# Substitutions in a minibinder against an AbiEi family antitoxin domain

The target is a type IV toxin-antitoxin system AbiEi family antitoxin domain-containing protein from Atopobiaceae.

Target sequence: MKAIDALKILAGLMASQRGFVTTAQAERAGVSRQALARLEGSGHIERVMPAVYRSCAAPSTREERVYAAWLILDRTKYAWERTRDENDAVASHATAAWLMGLGELNPEPLTFTSVERKQVRRCGIRTVKSRLQAQDVILVNSIPTTSPERTVLDLLRDGEDESLVANVLRDFASGGTTPISQAFRRRVDGMATRYGHPAGYPLFDAMIMEGARA

Starting minibinder: SELRKQFKEKSKGLSPEAQEILEKFFELLLIFKKNGMDVKELYKHMRFVAEDDDIPEEEYKKMAKIIMSLANQ

The predicted pose of the binder on its target:
């Protein structure tokens, strides 16, 4: 394959995937590992994590590492093949809060939830098997992401620092156009004993008050 | 489109083989412009291709001049 043909194929794939391509996606399109290595060595693409490349011509975004991690979780499928897959990985927990600009949590390790187990042996990427319903998933910058309510519940189930979750909840509550449901409030209160509070403790109200002091 | 019309006019007189290569550079230019990609990186791609595919220097210079002219439109 001539270099120009490899570049044209990669430019098309990367343009459709925010400037990114996996090694497996490139190989599926007929671009060899050797061609990728030459293009990296010549400064045309850069490796941003094992088996994921970024075009040096693409604009940078703050969430680009989250997008790259999402790609590698199903490395042979193109992004446009995944947008309607209900079993696909969804950015969750602190990563989702960070994507939505809620609270002040560190997004790393980059955390994804899926209905089916997805094994990834990569430093800095964490996967969680859990049930997901359609209302649990939104798009943030074209990345499947847990809704604000599901994100808070995931953080509580994970045992995240109560004051950090309070900041996420407060930002969600203050910025939302949708009223907080009584069902969500009860689910938050149901997590109180995980934090050492007595049963029946009003965790939701306590977290809202703590955020308001900040 | 106006850019494609200019491309067709500027590429006249090149050999069929040169026109095929130049068409691919033009398609890269269109991808870069549509997606807000840095056109300076396109010039690096073009030099890399010329060296890797053994494109004669005089032929490369003609192609590069055409692409650079269109990129500034």
């Amino acid at each position: 394959m001539k270099a120009i043909d490899a570049l044209k194929i990669l430019a098309g794939l990367m343009a459709s995937q925010r400037g990114f391509v996996t090694t497996a996606q490139a190989e599926r399109a007929g671009v060899s590992r050797q061609a990728l290595a030459r293009l990296e060595g010549s400064g045309h693409i850069e490796r941003v994590m094992p088996a994921v490349y970024r075009s040096c011509a693409a604009p940078s975004t703050r969430e680009e590492r989250v997008y790259a991690a999402w790609l590698i979780l199903d490395r042979t499928k193109y992004a446009w093949e995944r947008t309607r897959d209900e079993n696909d990985a969804v950015a969750s927990h602190a990563t989702a809060a960070w994507l939505m600009g809620l609270g002040e949590l560190n997004p790393e390790p980059l955390t994804f939830t899926s209905v089916e187990r997805k094994q990834v042996r990569r430093c800095g990427i964490r996967t969680v098997k859990s049930r997901l319903q359609a209302q649990d998933v939104i798009l943030v910058n074209s990345i499947p992401t847990t809704s604000p309510e599901r994100t808070v519940l995931d953080l509580l189930r994970d045992g995240e620092d109560e004051s950090l979750v309070a900041n996420v909840l407060r930002d969600f509550a203050s910025g939302g156009t949708t009223p907080i449901s009584q069902a969500f409030r009860r689910r938050v209160d149901g997590m109180a004993t995980r934090y050492g509070h007595p049963a029946g403790y009003p965790l939701f109200d306590a977290m809202i008050m703590e955020g308001a002091r900040a | 489109s106006e850019l494609r019309k200019q491309f067709k006019e500027k590429s006249k007189g090149l050999s069929p083989e040169a026109q095929e290569i130049l068409e691919k550079f033009f398609e890269l230019l269109l991808i870069f412009k549509k997606n807000g990609m840095d056109v300076k990186e396109l010039y690096k791609h073009m030099r890399f291709v010329a060296e890797d595919d053994d494109i004669p220097e005089e032929e490369y210079k003609k192609m590069a001049k055409i692409i650079m002219s269109l990129a500034n439109q």

All structures and binding effects here are computed, not measured, and may be mistaken.

## Lysine 24 to glutamate, phenylalanine 25 to tyrosine, phenylalanine 48 to glutamine

Each mutant is built on the reference, the best binder so far, initially the starting design. In binder helix 2, Lys24 and Phe25 rest against target Ile4, and Lys24 forms a salt bridge with Asp5. Phe48, in helix 3, covers target Ala3, Leu39, Ser42 and His44.

Predicted binding under these substitutions is severely impaired, with no reliable pose. Charge repulsion at Asp5 and lost aromatic packing are both plausible causes.

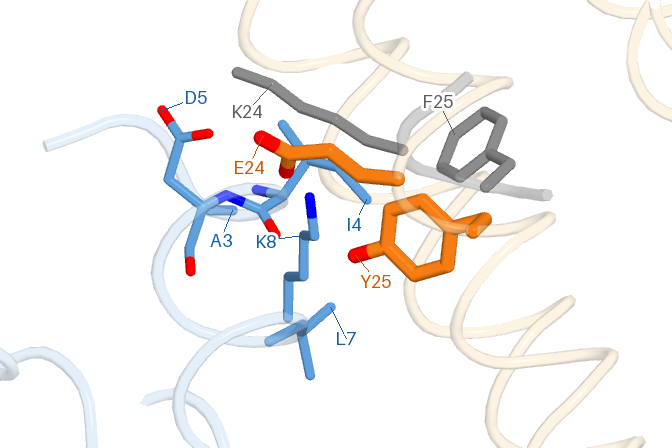
Glu24 and Tyr25 overlaid on the reference pose near target Ile4 and Asp5, with old side chains gray, new ones orange and target residues blue. Dashes in these pictures mark polar contacts in a single prediction; a bond that most other predictions lack is treated as absent in the text.

## Isoleucine 31 to proline, aspartate 38 to leucine, glutamate 41 to phenylalanine

Binder Ile31 touches target Ala11. Asp38, in a loop, makes a backbone-to-backbone hydrogen bond with target Ala57, while Glu41, in helix 3, lies against Cys56 and Ala57.

Once these substitutions are made, the modelled interaction is badly undermined, and the binder cannot be placed confidently. Proline may disrupt helix 2, although its effect is not isolated.

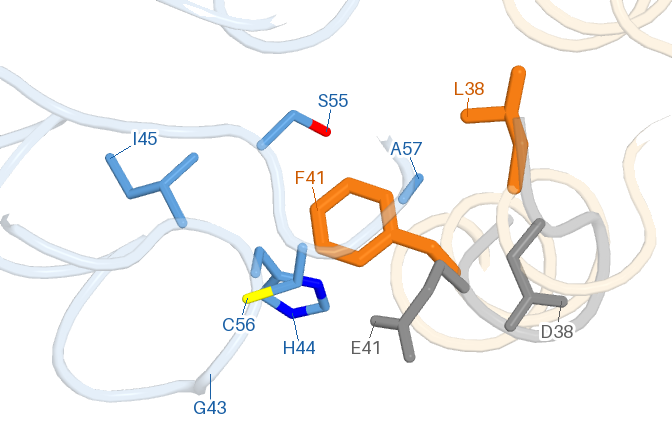
Phe41 and Leu38 overlaid on the reference pose near target Cys56 and Ala57.

## Aspartate 52 to glutamate

Asp52, in binder helix 3, touches target Ala3 and pairs with Arg38.

This mutant is predicted to be a far better binder and becomes the reference. Glu52 keeps both contacts. Binder Asp53 gains a hydrogen bond to the backbone of target Ile4, while Phe48 loses Ala3. The extra methylene may let the helix settle more favorably while maintaining the salt bridge.

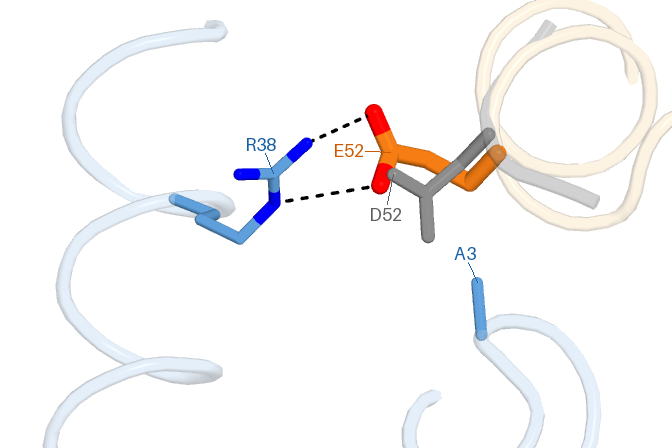
Aspartate 52 to glutamate, with target Ala3 and Arg38.

## Lysine 24 to isoleucine, isoleucine 31 to arginine, phenylalanine 32 to tyrosine

Binder Lys24 now lies against target Ile4 and Lys8 and pairs with Asp5. Further along helix 2, Ile31 meets target Ala11 and Phe32 meets Ala57.

Computed binding is greatly impaired, leaving no trustworthy pose. Removing the salt bridge or pressing arginine against a nonpolar alanine could be responsible.

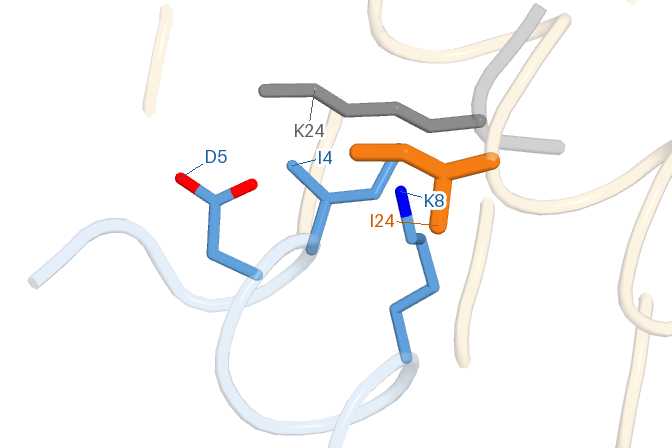
Ile24 overlaid on the reference pose near target Ile4, Asp5 and Lys8.

## Phenylalanine 25 to valine

The ring of binder Phe25 rests on target Ile4.

Once valine replaces it, the predicted interaction is roughly preserved, and the reference stays. Val25 still reaches Ile4, and binder Phe48 regains target Ala3. A smaller hydrophobic side chain apparently suffices here.

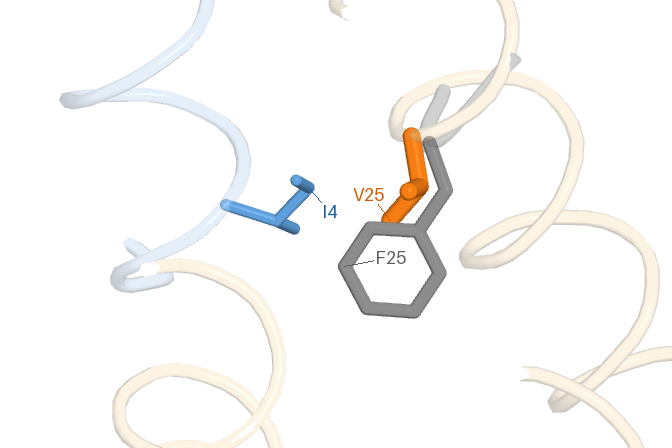
Phenylalanine 25 to valine, with target Ile4.

## Aspartate 53 to arginine

Asp53, in binder helix 3, touches target Lys2 and Ala3 and hydrogen bonds to the backbone of Ala3 and Ile4.

The mutant is expected to bind far worse than the reference and has no dependable pose. Exposed backbone NH groups at the start of a helix welcome a carboxylate. Arginine probably forfeits those bonds and repels Lys2 as well.

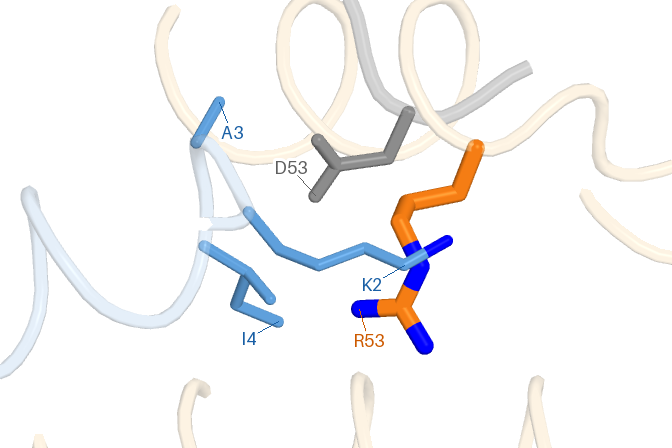
Arg53 overlaid on the reference pose near target Lys2, Ala3 and Ile4.

## Lysine 24 to arginine

Binder Lys24 spans target Ile4 and Lys8, with its amino group paired to Asp5.

Predicted binding under this substitution is sharply impaired, and no convincing pose emerges. Charge alone is apparently insufficient. The broader guanidinium group may fit poorly, but the contacts do not establish why.

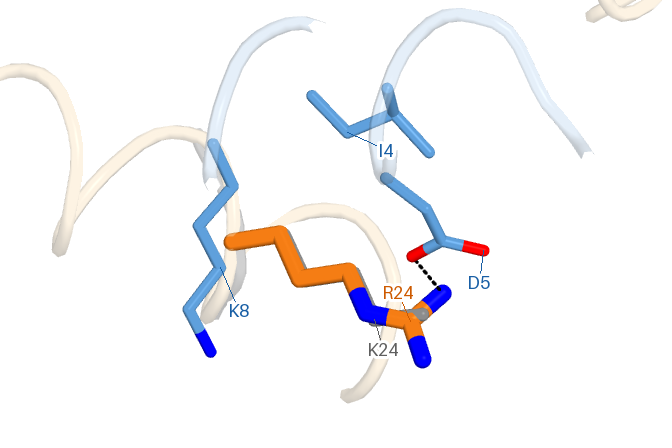
Lysine 24 to arginine, with target Ile4, Asp5 and Lys8.

## Isoleucine 21 to valine, valine 49 to isoleucine, aspartate 53 to lysine

Ile21, in binder helix 2, only grazes target Ile4. In helix 3, Val49 sits on target Ala3 and Ile4, and Asp53 bonds to their backbone beside Lys2.

With all three made, the modelled interaction is heavily undermined and the placement uncertain. Lys53 is the leading suspect, given the result with arginine there, though Ile49 could add crowding.

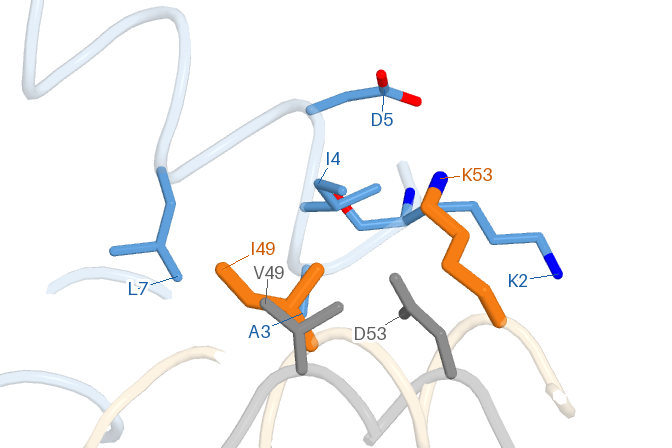
Lys53 and Ile49 overlaid on the reference pose near target Lys2, Ala3 and Ile4.

## Glutamate 27 to aspartate, phenylalanine 48 to tyrosine, aspartate 53 to glutamate

Glu27, in binder helix 2, pairs with target Lys8. Phe48 contacts target Leu7, Leu39, Ser42 and His44, and Asp53 holds the backbone of Ala3 and Ile4.

This mutant is a better predicted binder, and all three substitutions enter the reference. Asp27 keeps the Lys8 salt bridge, Tyr48 exchanges Leu7 for Ala3, and Glu53 trades its backbone bonds for a salt bridge with Lys2. Binder Glu52 loses target Ala3 and Arg38. The new charge pair may help, but no substitution can be credited individually.

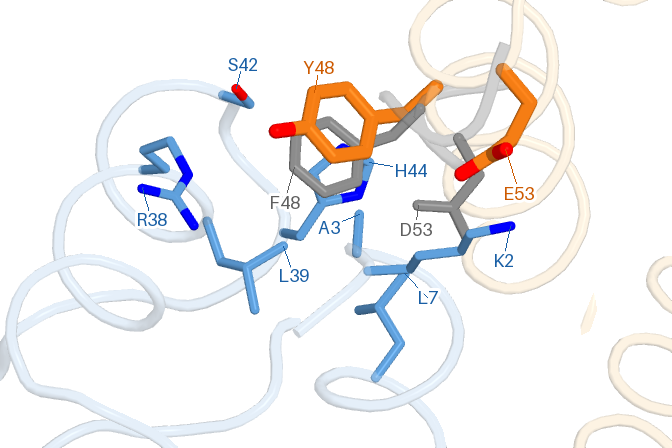
Phenylalanine 48 to tyrosine and aspartate 53 to glutamate, with target Lys2, Ala3, Leu39, Ser42 and His44.

## Aspartate 27 to methionine, leucine 28 to phenylalanine

Binder Asp27 and Leu28 both lie against target Lys8, with Asp27 supplying a salt bridge.

Computed binding is strongly impaired, without a credible pose. Methionine cannot balance the lysine's charge, and phenylalanine may be too bulky beside it.

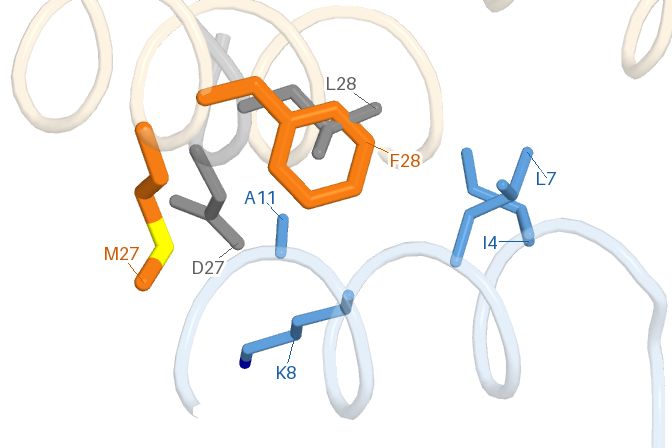
Leucine 28 to phenylalanine and aspartate 27 to methionine, with target Leu7 and Lys8.

## Leucine 28 to phenylalanine, aspartate 38 to glutamine, glutamate 41 to threonine

Binder Leu28 touches target Lys8, Asp38 bonds through its backbone to Ala57, and Glu41 rests on Cys56 and Ala57.

Once these are changed, the predicted interaction is severely undermined, and no pose is reliable. Phe28, shared with the previous mutant, is suspect, though short, branched threonine may also cover Cys56 poorly.

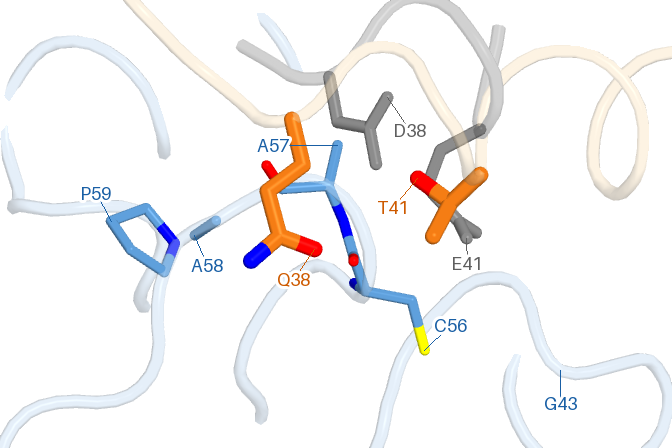
Glutamate 41 to threonine and aspartate 38 to glutamine, with target Cys56 and Ala57.

## Aspartate 27 to asparagine, glutamate 41 to tyrosine

Binder Asp27 pairs with target Lys8, while Glu41 lies along Cys56 and Ala57.

The mutant is expected to be a much worse binder, and its position on the target is unresolved. Asparagine keeps the size of aspartate but removes the charge, and a rigid ring may not suit position 41. Either could explain the loss.

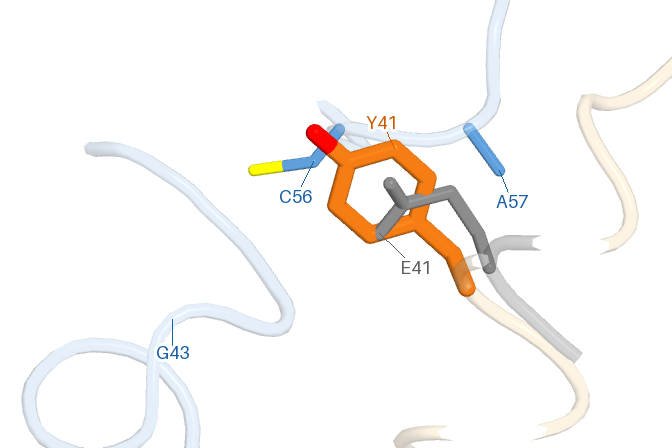
Glutamate 41 to tyrosine, with target Gly43, Cys56 and Ala57.

## Aspartate 27 to glutamate, aspartate 38 to glutamate, glutamate 41 to arginine

Binder Asp27 engages target Lys8, Asp38 engages Ala57, and Glu41 touches both Cys56 and Ala57.

Predicted binding under these substitutions is greatly impaired. Yet all those contacts persist, and Arg41 adds a hydrogen bond to the Cys56 backbone. The contacts do not explain the result, and an added hydrogen bond is no guarantee of improvement.

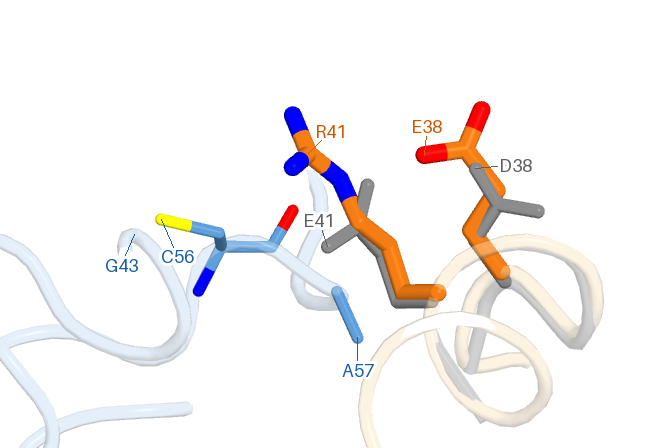
Glutamate 41 to arginine and aspartate 38 to glutamate, with target Cys56 and Ala57.

## Asparagine 35 to tryptophan, methionine 37 to arginine

Asn35, in binder helix 2, touches target Ala15, and Met37, in the following loop, touches Ala57.

Once both are replaced, the modelled interaction is badly undermined, with no confident placement. These small nonpolar partners may leave little room for tryptophan and offer nothing to offset arginine's charge.

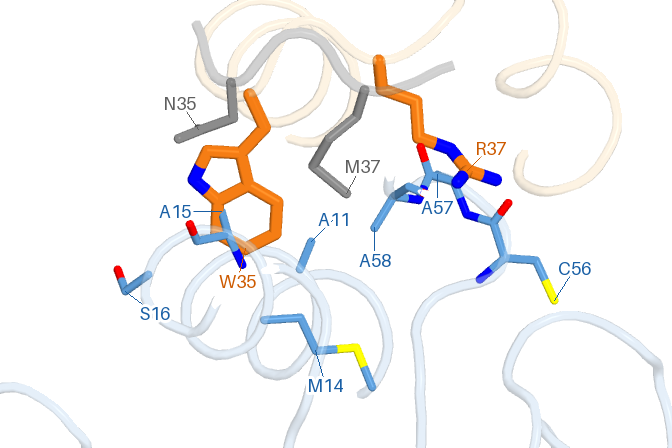
Trp35 and Arg37 overlaid on the reference pose near target Ala15 and Ala57.

## Phenylalanine 25 to lysine, leucine 28 to isoleucine, glutamate 53 to threonine

Binder Phe25 rests on target Ile4 and Leu28 on Lys8, while Glu53 pairs with Lys2.

This mutant is predicted to bind far worse than the reference and lacks a dependable pose. It puts a charge against Ile4, alters the branching at position 28 and removes a salt bridge, any of which might matter.

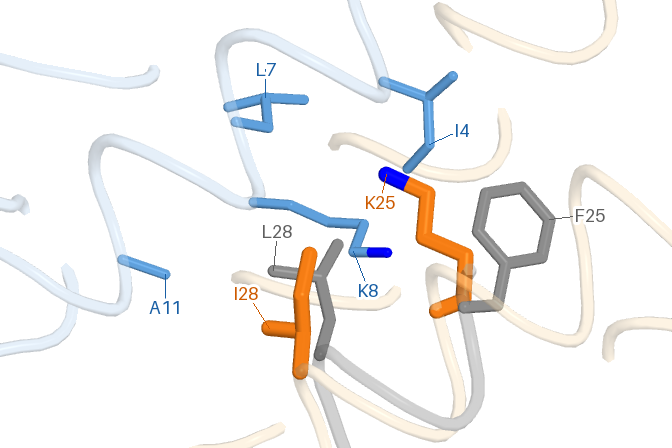
Ile28 and Lys25 overlaid on the reference pose near target Ile4 and Lys8.

## Phenylalanine 32 to tyrosine, glutamate 41 to methionine

Binder Phe32 and Glu41 both meet target Ala57, and Glu41 also touches Cys56.

Computed binding is improved, and the pair joins the reference. Tyr32 and Met41 keep these contacts. Elsewhere, binder Met37 gains target Ala15, Lys44 gains target His44, and Glu52 hydrogen bonds to the Ala3 backbone. Flexible, uncharged methionine plausibly suits the nonpolar patch, although tyrosine may contribute too. Its presence here also suggests that Tyr32 was not the main problem in the earlier triple mutant.

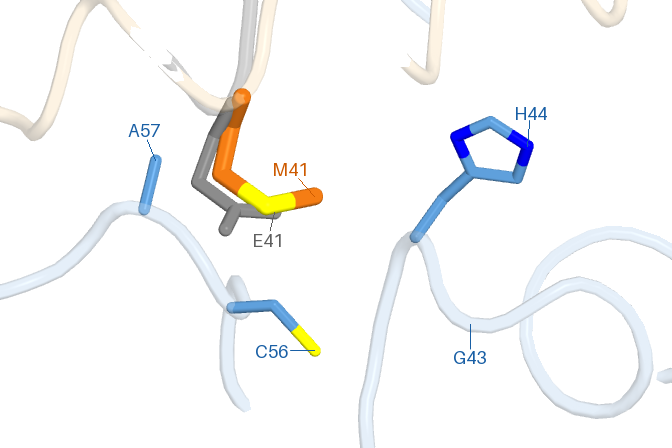
Glutamate 41 to methionine, with target His44, Cys56 and Ala57.

## Glutamate 53 to tryptophan

Binder Glu53 lies against target Lys2 and forms a salt bridge with it.

Once tryptophan is introduced, the predicted interaction is weakened, so the reference stands. Trp53 still touches Lys2 but cannot pair with its charge. Binder Leu28, Met37 and Val49 lose target Leu7, Ala15 and Ala3, respectively, suggesting a wider loosening of the fit.

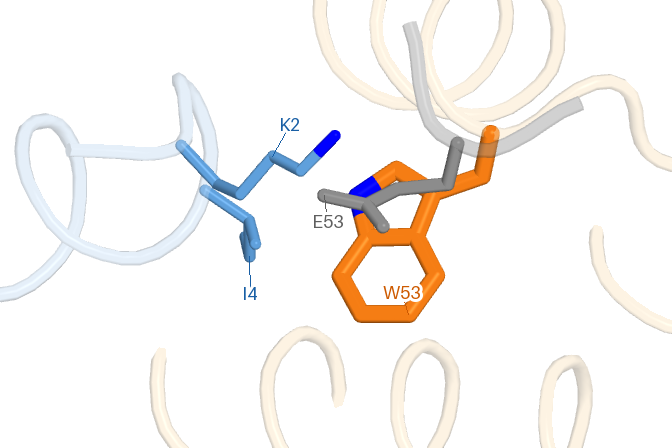
Glutamate 53 to tryptophan, with target Lys2 and Ile4.

## Glutamate 52 to aspartate

Binder Glu52 touches target Ala3 and hydrogen bonds to its backbone.

The mutant is expected to bind about as well as the reference, which is retained. Asp52 keeps the Ala3 contact without the hydrogen bond, and binder Tyr48 gains target Leu39. The length that mattered earlier now seems dispensable, perhaps because position 52 no longer pairs with Arg38.

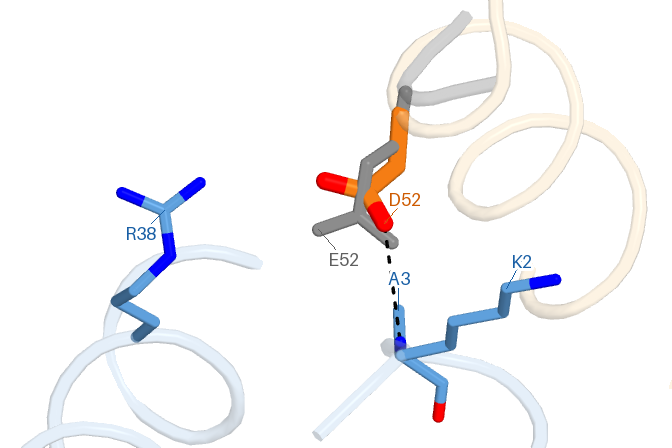
Glutamate 52 to aspartate, with target Lys2, Ala3 and Arg38.

## The best design and what the target favors

The best design carries Asp27, Tyr32, Met41, Tyr48, Glu52 and Glu53. It has a confidently modelled interface and is predicted to bind far better than the starting design.

Final minibinder: SELRKQFKEKSKGLSPEAQEILEKFFDLLLIYKKNGMDVKMLYKHMRYVAEEEDIPEEEYKKMAKIIMSLANQ

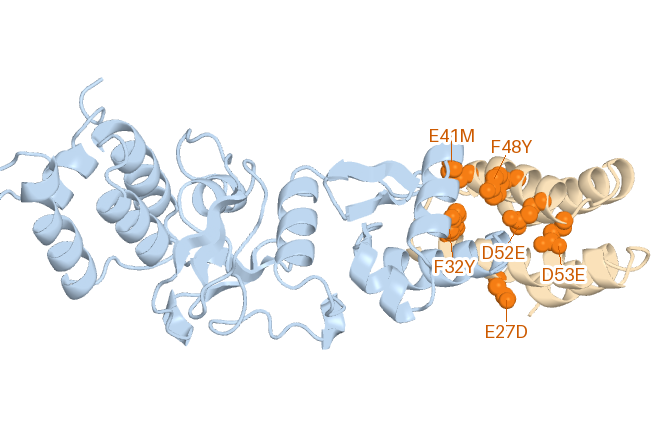
The final complex, with the target pale blue, the binder pale orange and side chains that differ from the start as orange spheres.

The predictions favor complementary charges around the target's N-terminal helix: binder Lys24 facing Asp5, an acid at 27 facing Lys8, and an acid at 53 beside Lys2. Glutamate at 52 helps greatly in the starting context, but aspartate serves about equally in the final one.

Alongside these, the favored designs cover target Ala3, Ile4, Leu7 and Ala11 with binder Leu28, Ile31, Val49 and phenylalanine or valine at 25. They keep an aromatic ring at 48 against target Ser42 and His44, and binder His45, never varied, hydrogen bonds to His44. Around target Ala57, they use an aromatic residue at 32, methionines at 37 and 41, and the backbone of Asp38, while Asn35 meets Ala15.

The clearest things to avoid are arginine at 24 and arginine or tryptophan at 53, each predicted to harm binding on its own. Proline in helix 2, a neutral residue at 27, rings at 28 or 41, and positive charges against the nonpolar patches also look unfavorable, though that evidence comes only from combined substitutions.